User: The target is an Ltp family lipoprotein: MGGSGSDSSGDKEDTTASAQKNTESEKSTEESGTTKTKKKAKTEKAAPKLTKQQQNAVRSAKNYLEFAGFSREGLIRQLSSDAGDGYSDADATAAVDSLDVNWNAEAVESAKNYLDMTGFSCQGLIQQLSSSAGDRYTQKQAEYGAKKAGAC

The starting minibinder is: SEEEIRAKIKKLRRKIKRRMEKKGEYNEAFEEVFERLEKMAESEDHQDAVKAILAQLMKRLVNGEDLDDFFDQVLKKLKKAQSN

Co-folded model of the target and the binder:
Amino acid sequence: MGGSGSDSSGDKEDTTASAQKNTESEKSTEESGTTKTKKKAKTEKAAPKLTKQQQNAVRSAKNYLEFAGFSREGLIRQLSSDAGDGYSDADATAAVDSLDVNWNAEAVESAKNYLDMTGFSCQGLIQQLSSSAGDRYTQKQAEYGAKKAGAC
Amino acid sequence: SEEEIRAKIKKLRRKIKRRMEKKGEYNEAFEEVFERLEKMAESEDHQDAVKAILAQLMKRLVNGEDLDDFFDQVLKKLKKAQSN
């Protein structure tokens, strides 16, 4: 019965199997093939787009965020460094960017942690939060964190 | 929670010790800092300070910093907090 196009004709039987079937195999209509694997992350389907390594990196990222404040770049580095967890840069980046994190709130938490250790001037704390030798927040995030934590 | 903090202490202690062995260097303050951190983690009053110290250690470790000055700074702070 060719009509695959018309196979959806009736009703019963069909369907299902047809595909049985059908259905679900990874080949089913995955975006009609007009898309390739390059630079497609933003329209991918949800659940299976992260690899197993990336899913592990997500769990690691969440554990870090529950423990302390991290910037986006700092968290990626924490996951990818040999001195950290050793994920690849790509896997760490994919994991962190899969999370919807309030980076301003993280900057506030980091700023409070610094102030609990020692005193900082407003500009000194902003530099500590934004420096590549420090926490690597953006300048705006560092200013926000230092202000909300009370150093500015 | 205390259990989560202690798990982090043990992990970080192991990672830093491994790095010091790899470089062939050993900081005498390292063991005392971690002994004091373990003890402080038992007290609710000190858990925030312990987390702050651990967070800085994790970050400095991946930034490739020499931790000697930080251990000295931390040990000085911990001794002051625990004198008596």

Every structure and outcome here is a model prediction, not an experimental result.

What's the binding outcome of K59H with N63V in the binder?

Advisor: A large predicted reduction. Binder K59 forms a salt bridge with target D135, and binder N63 hydrogen-bonds to the backbone of target A133 and G134. The mutant cannot be placed reliably, perhaps because it loses these polar anchors.

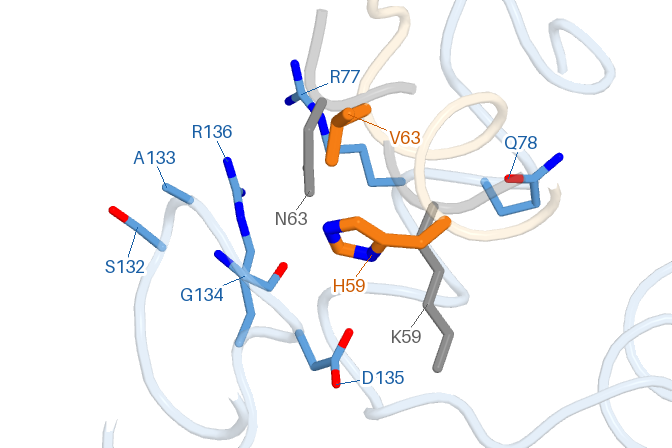
K59H and N63V near target A133, G134 and D135, with old side chains gray, new ones orange and target residues blue. Here and below, any dashes link polar atoms that lie close in one sampled model; the discussion ignores those that don't recur across predictions.

User: How would K15S, Q56Y and M58N change the interaction?

Advisor: They would greatly weaken it, the model predicts. Binder K15 bonds to target G84's backbone, Q56 rests against target Y114, and M58 against target Y64 and F67. Asparagine may suit those rings poorly, but no dependable pose emerges and the replacements aren't separable.

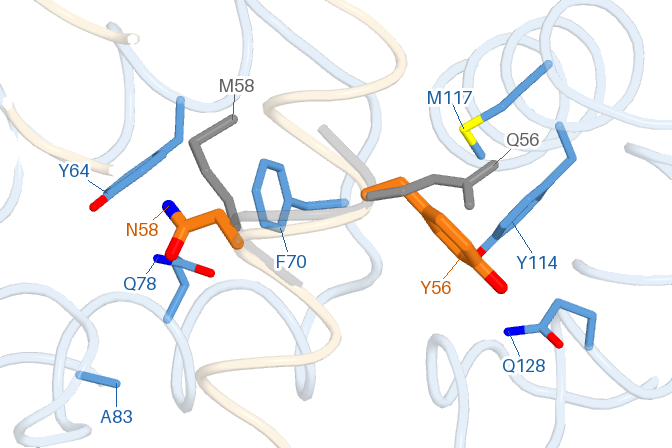
Q56Y and M58N near target Y64, F70, Y114 and M117.

User: True or false: relative to the incumbent, still the starting design, A52L with Q56E would favor binding.

Advisor: False; it is predicted to disfavor binding. Binder position 52 trades target M117 for N113, while E56 hydrogen-bonds to target Y114. Burying a charge may cost more than that bond repays.

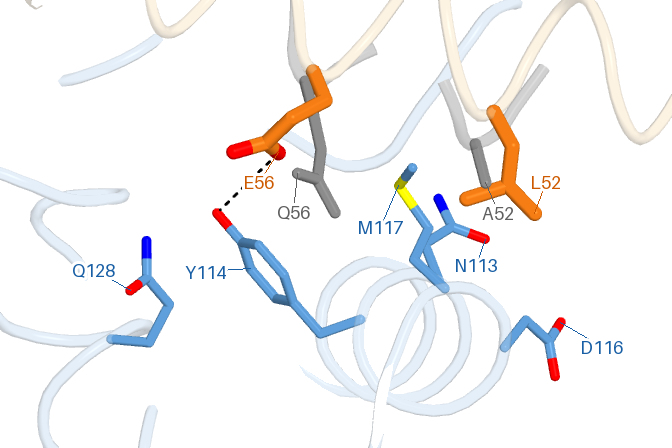
A52L and Q56E near target N113, Y114 and M117.

User: What's the binding outcome of K51Y, K59H and K77Q?

Advisor: A steep computed reduction. These binder lysines respectively engage target F67, D135 and D116, and the mutant finds no convincing placement. Removing positive charge near target aspartates is a plausible cause.

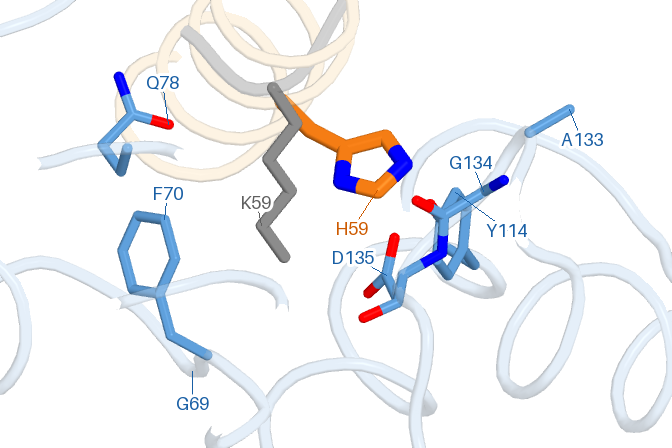
K59H overlaid on the earlier design's pose, near target G69, F70 and D135.

User: How would L61E change the interaction?

Advisor: It is expected to weaken it. Binder L61 lies against target A83, which glutamate only grazes. A carboxylate is presumably a poor partner for alanine's methyl group.

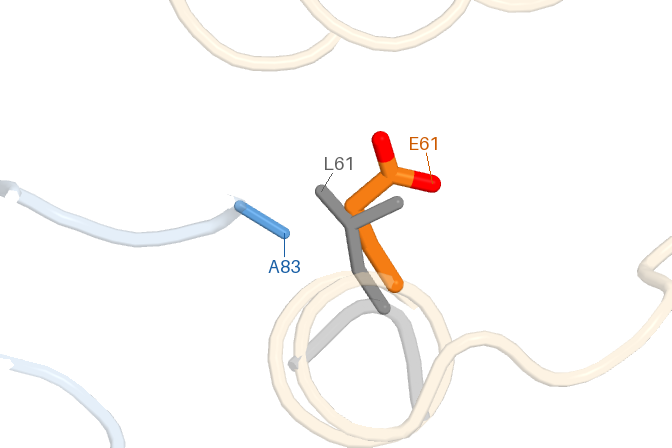
L61E beside target A83.

User: True or false: K8G, L61R and F70L would favor binding.

Advisor: False; modelled binding declines. Binder R61 bonds to target A83's backbone, but G8 loses the bond to target N63 and most contact with F67, and L70 lets go of target M117. The pose shifts, possibly for lack of those supports.

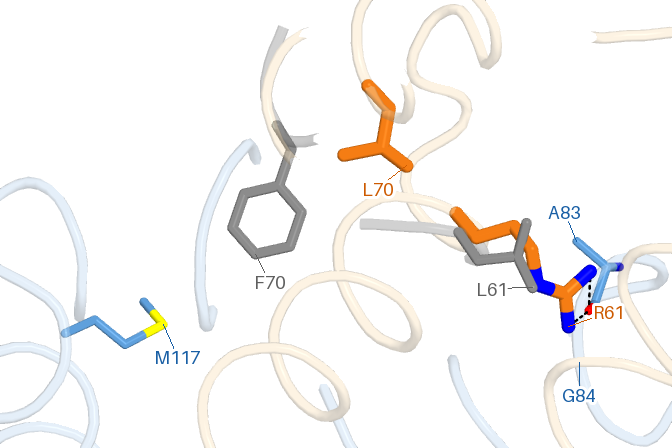
L61R and F70L with target A83, G84 and M117.

User: What's the outcome of A52N, A55L and E65L?

Advisor: A large reduction in predicted binding. Binder A52 sits against target M117, A55 skims target F67, A68 and N113, and E65 brushes target A133. Leucine at 55 may crowd the interface, though the mutant's pose is too uncertain to tell.

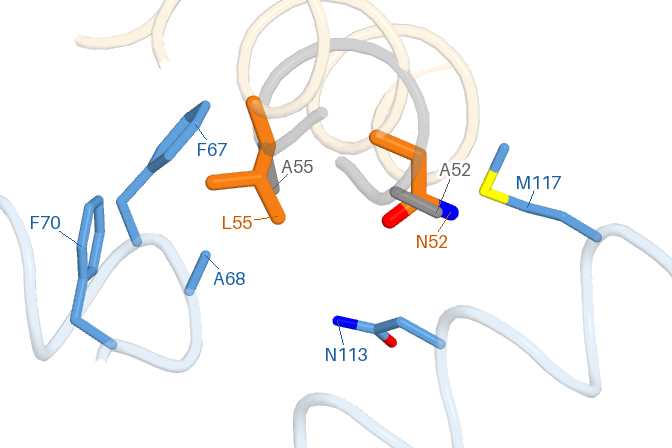
A52N and A55L near target F67, A68, N113 and M117.

User: How would M58H, L61A and V62M change the interaction?

Advisor: They are predicted to weaken it sharply. Binder M58 meets target Y64 and F67, L61 meets target A83, and V62 nestles among target R77, Q78, S81 and A83. No trustworthy arrangement results, suggesting that this nonpolar stretch depends on its shape.

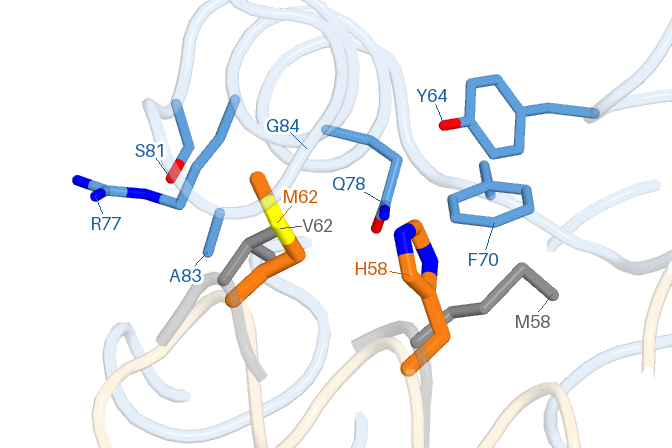
M58H and V62M overlaid on the earlier design's pose, near target Y64, R77, Q78 and S81.

User: True or false: E4L with K15R would favor binding.

Advisor: True, by prediction, and this mutant becomes the incumbent. Binder L4 removes a negative charge near target E66 and reaches target F67. Binder R15 keeps the bond to target G84's backbone and adds a salt bridge to D85. Either replacement could supply the gain.

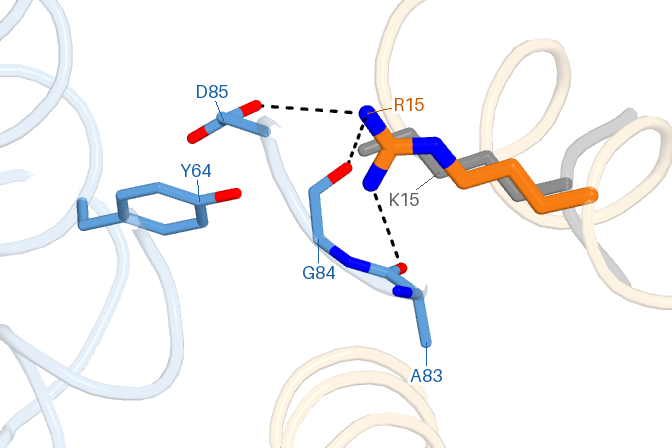
K15R near target Y64, G84 and D85.

User: What's the binding outcome of K8M?

Advisor: A predicted improvement, so it carries forward. Binder M8 gives up the hydrogen bond to target N63 but touches both Y64 and F67, while binder R15 gains a bond to target Y64. A flexible, uncharged chain seems to suit these rings.

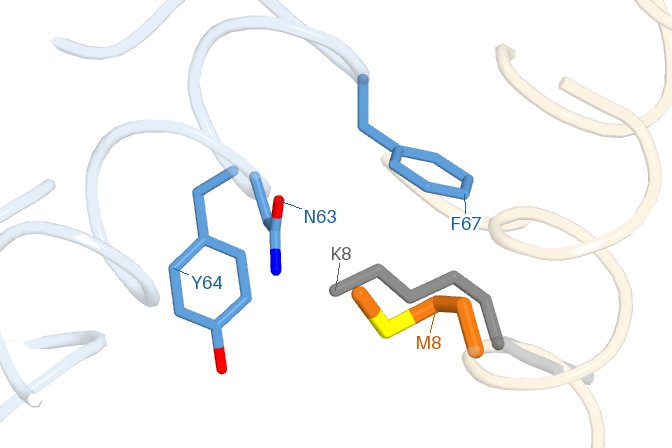
K8M beside target N63, Y64 and F67.

User: How would M8L change the interaction?

Advisor: It would weaken it, as modelled. Binder L8 retains target F67 but loses Y64, and binder R15's bond to that tyrosine also goes. Methionine's longer, unbranched reach apparently matters beyond its hydrophobicity.

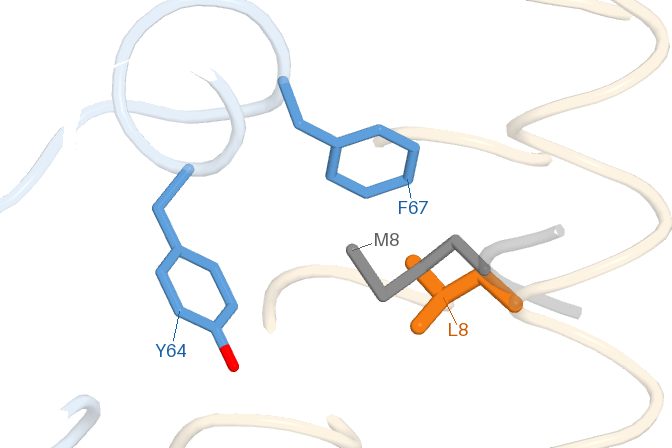
M8L beside target Y64 and F67.

User: True or false: I5Y, I53V and L61V would favor binding.

Advisor: True; predicted binding improves, making this the incumbent. Binder Y5 keeps contact with target F67, V53 settles against target M117, and V61, like leucine, only brushes target A83. Binder K77 gains a salt bridge to target D116, though some other contacts lapse. Pairing aromatic rings may help, but no replacement is isolated.

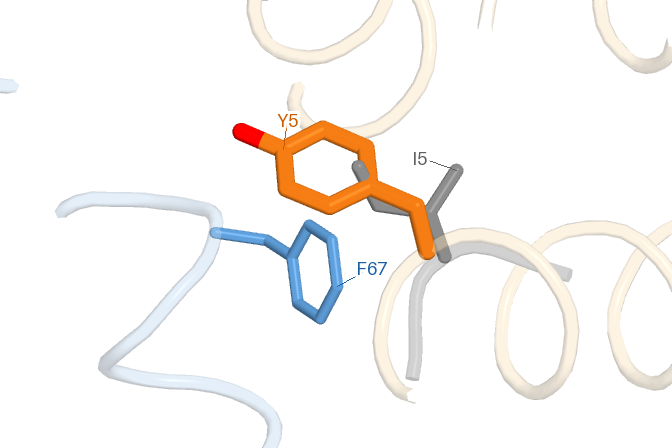
I5Y beside target F67.

User: What's the binding outcome of A52L with Q56F?

Advisor: No meaningful predicted shift, so the incumbent stays. Binder F56 loses glutamine's hydrogen bond to target N113 but adds contact with M117, while L52 spreads across target N113, D116 and M117. The added surface may offset the lost bond.

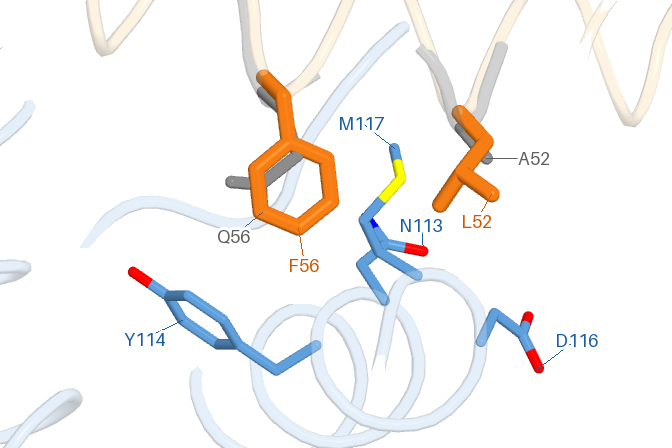
A52L and Q56F near target N113, Y114, D116 and M117.

User: How would Q56F alone change the interaction?

Advisor: It is computed to weaken it. The ring meets target Y114 and M117 but leaves N113, and binder F70 loses target M117. This suggests that A52L compensates in the previous mutant.

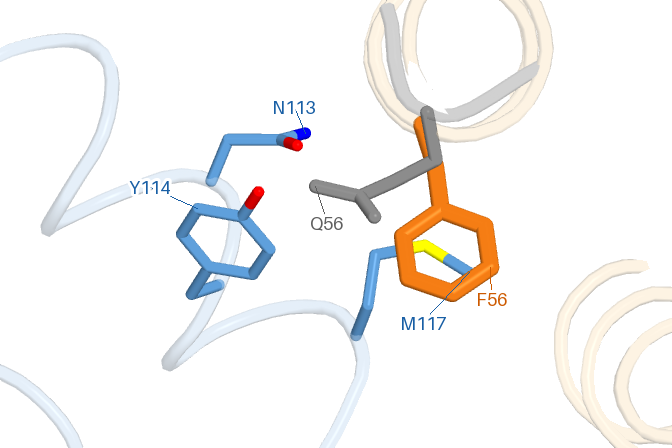
Q56F near target N113, Y114 and M117.

User: True or false: A55G, Q56F and F71L would favor binding.

Advisor: False; expected binding falls. Binder G55 loosens contact with target A68, and F56 merely grazes target M117, abandoning N113 and Y114. Binder position 71 makes no lasting target contact either way. The sparser fit probably contributes.

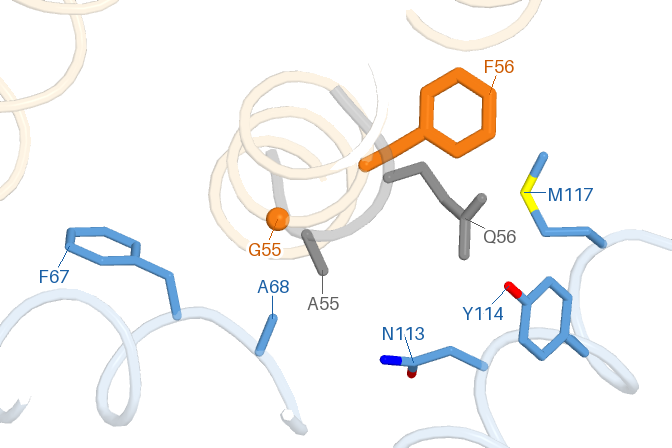
A55G and Q56F near target A68, N113, Y114 and M117.

User: What's the binding outcome of Y5F, R19I and V53I?

Advisor: A predicted reduction. Binder F5 and I53 keep target F67 and M117 respectively, and I19 gains target A83, while binder M58 loses target F70 and a bond to Q78. These mixed changes offer no clear explanation.

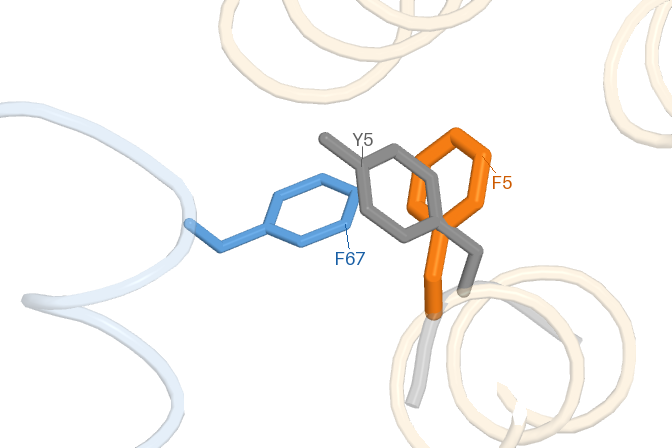
Y5F beside target F67.

User: How would Q56F with E65Q change the interaction?

Advisor: It is predicted to weaken it greatly. Binder F56 again forfeits target N113, and binder F70 loses target M117. Binder Q65 gains a bond to target A133's backbone, so the contacts don't explain why the drop exceeds that of Q56F alone.

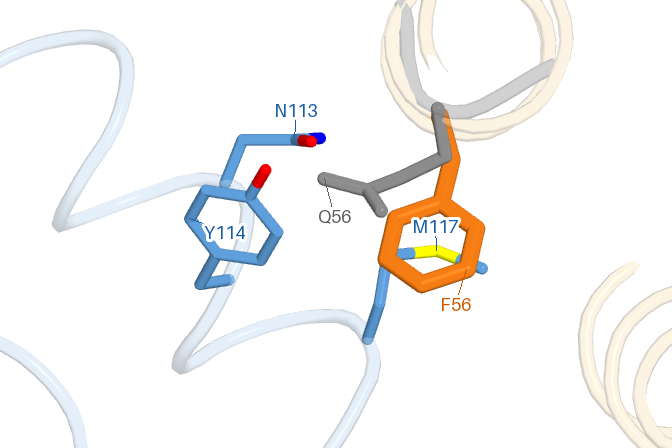
Q56F near target N113, Y114 and M117, with the old binder overlaid on the new pose.

User: Which design is best overall?

Advisor: The one carrying E4L, I5Y, K8M, K15R, I53V and L61V, predicted to bind far better than the start: SEELYRAMIKKLRRRIKRRMEKKGEYNEAFEEVFERLEKMAESEDHQDAVKAVLAQLMKRVVNGEDLDDFFDQVLKKLKKAQSN

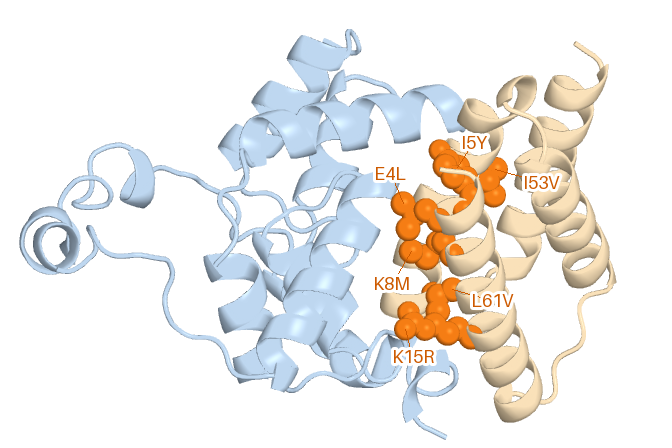
The final complex, with the target pale blue, the binder pale orange and side chains that differ from the start as orange spheres.

User: What does this target want from a binder?

Advisor: The predictions favor hydrophobic cover for target Y64 and F67, supplied by binder L4, Y5, L54 and the flexible M8 and M58. Small binder A55 fits against target A68, V62 against target R77, Q78 and S81, and binder V53 and F70 against target M117.

They also favor positive side chains at binder positions 15, 59 and 77, facing target D85, D135 and D116 respectively, and a neutral hydrogen-bonding glutamine at 56 for target N113.

In the binder, they argue against leucine or lysine in place of M8, glutamate at 61, and phenylalanine alone at 56. Replacing A55, M58, K59 or V62 also looks risky, though that evidence comes only from combined replacements.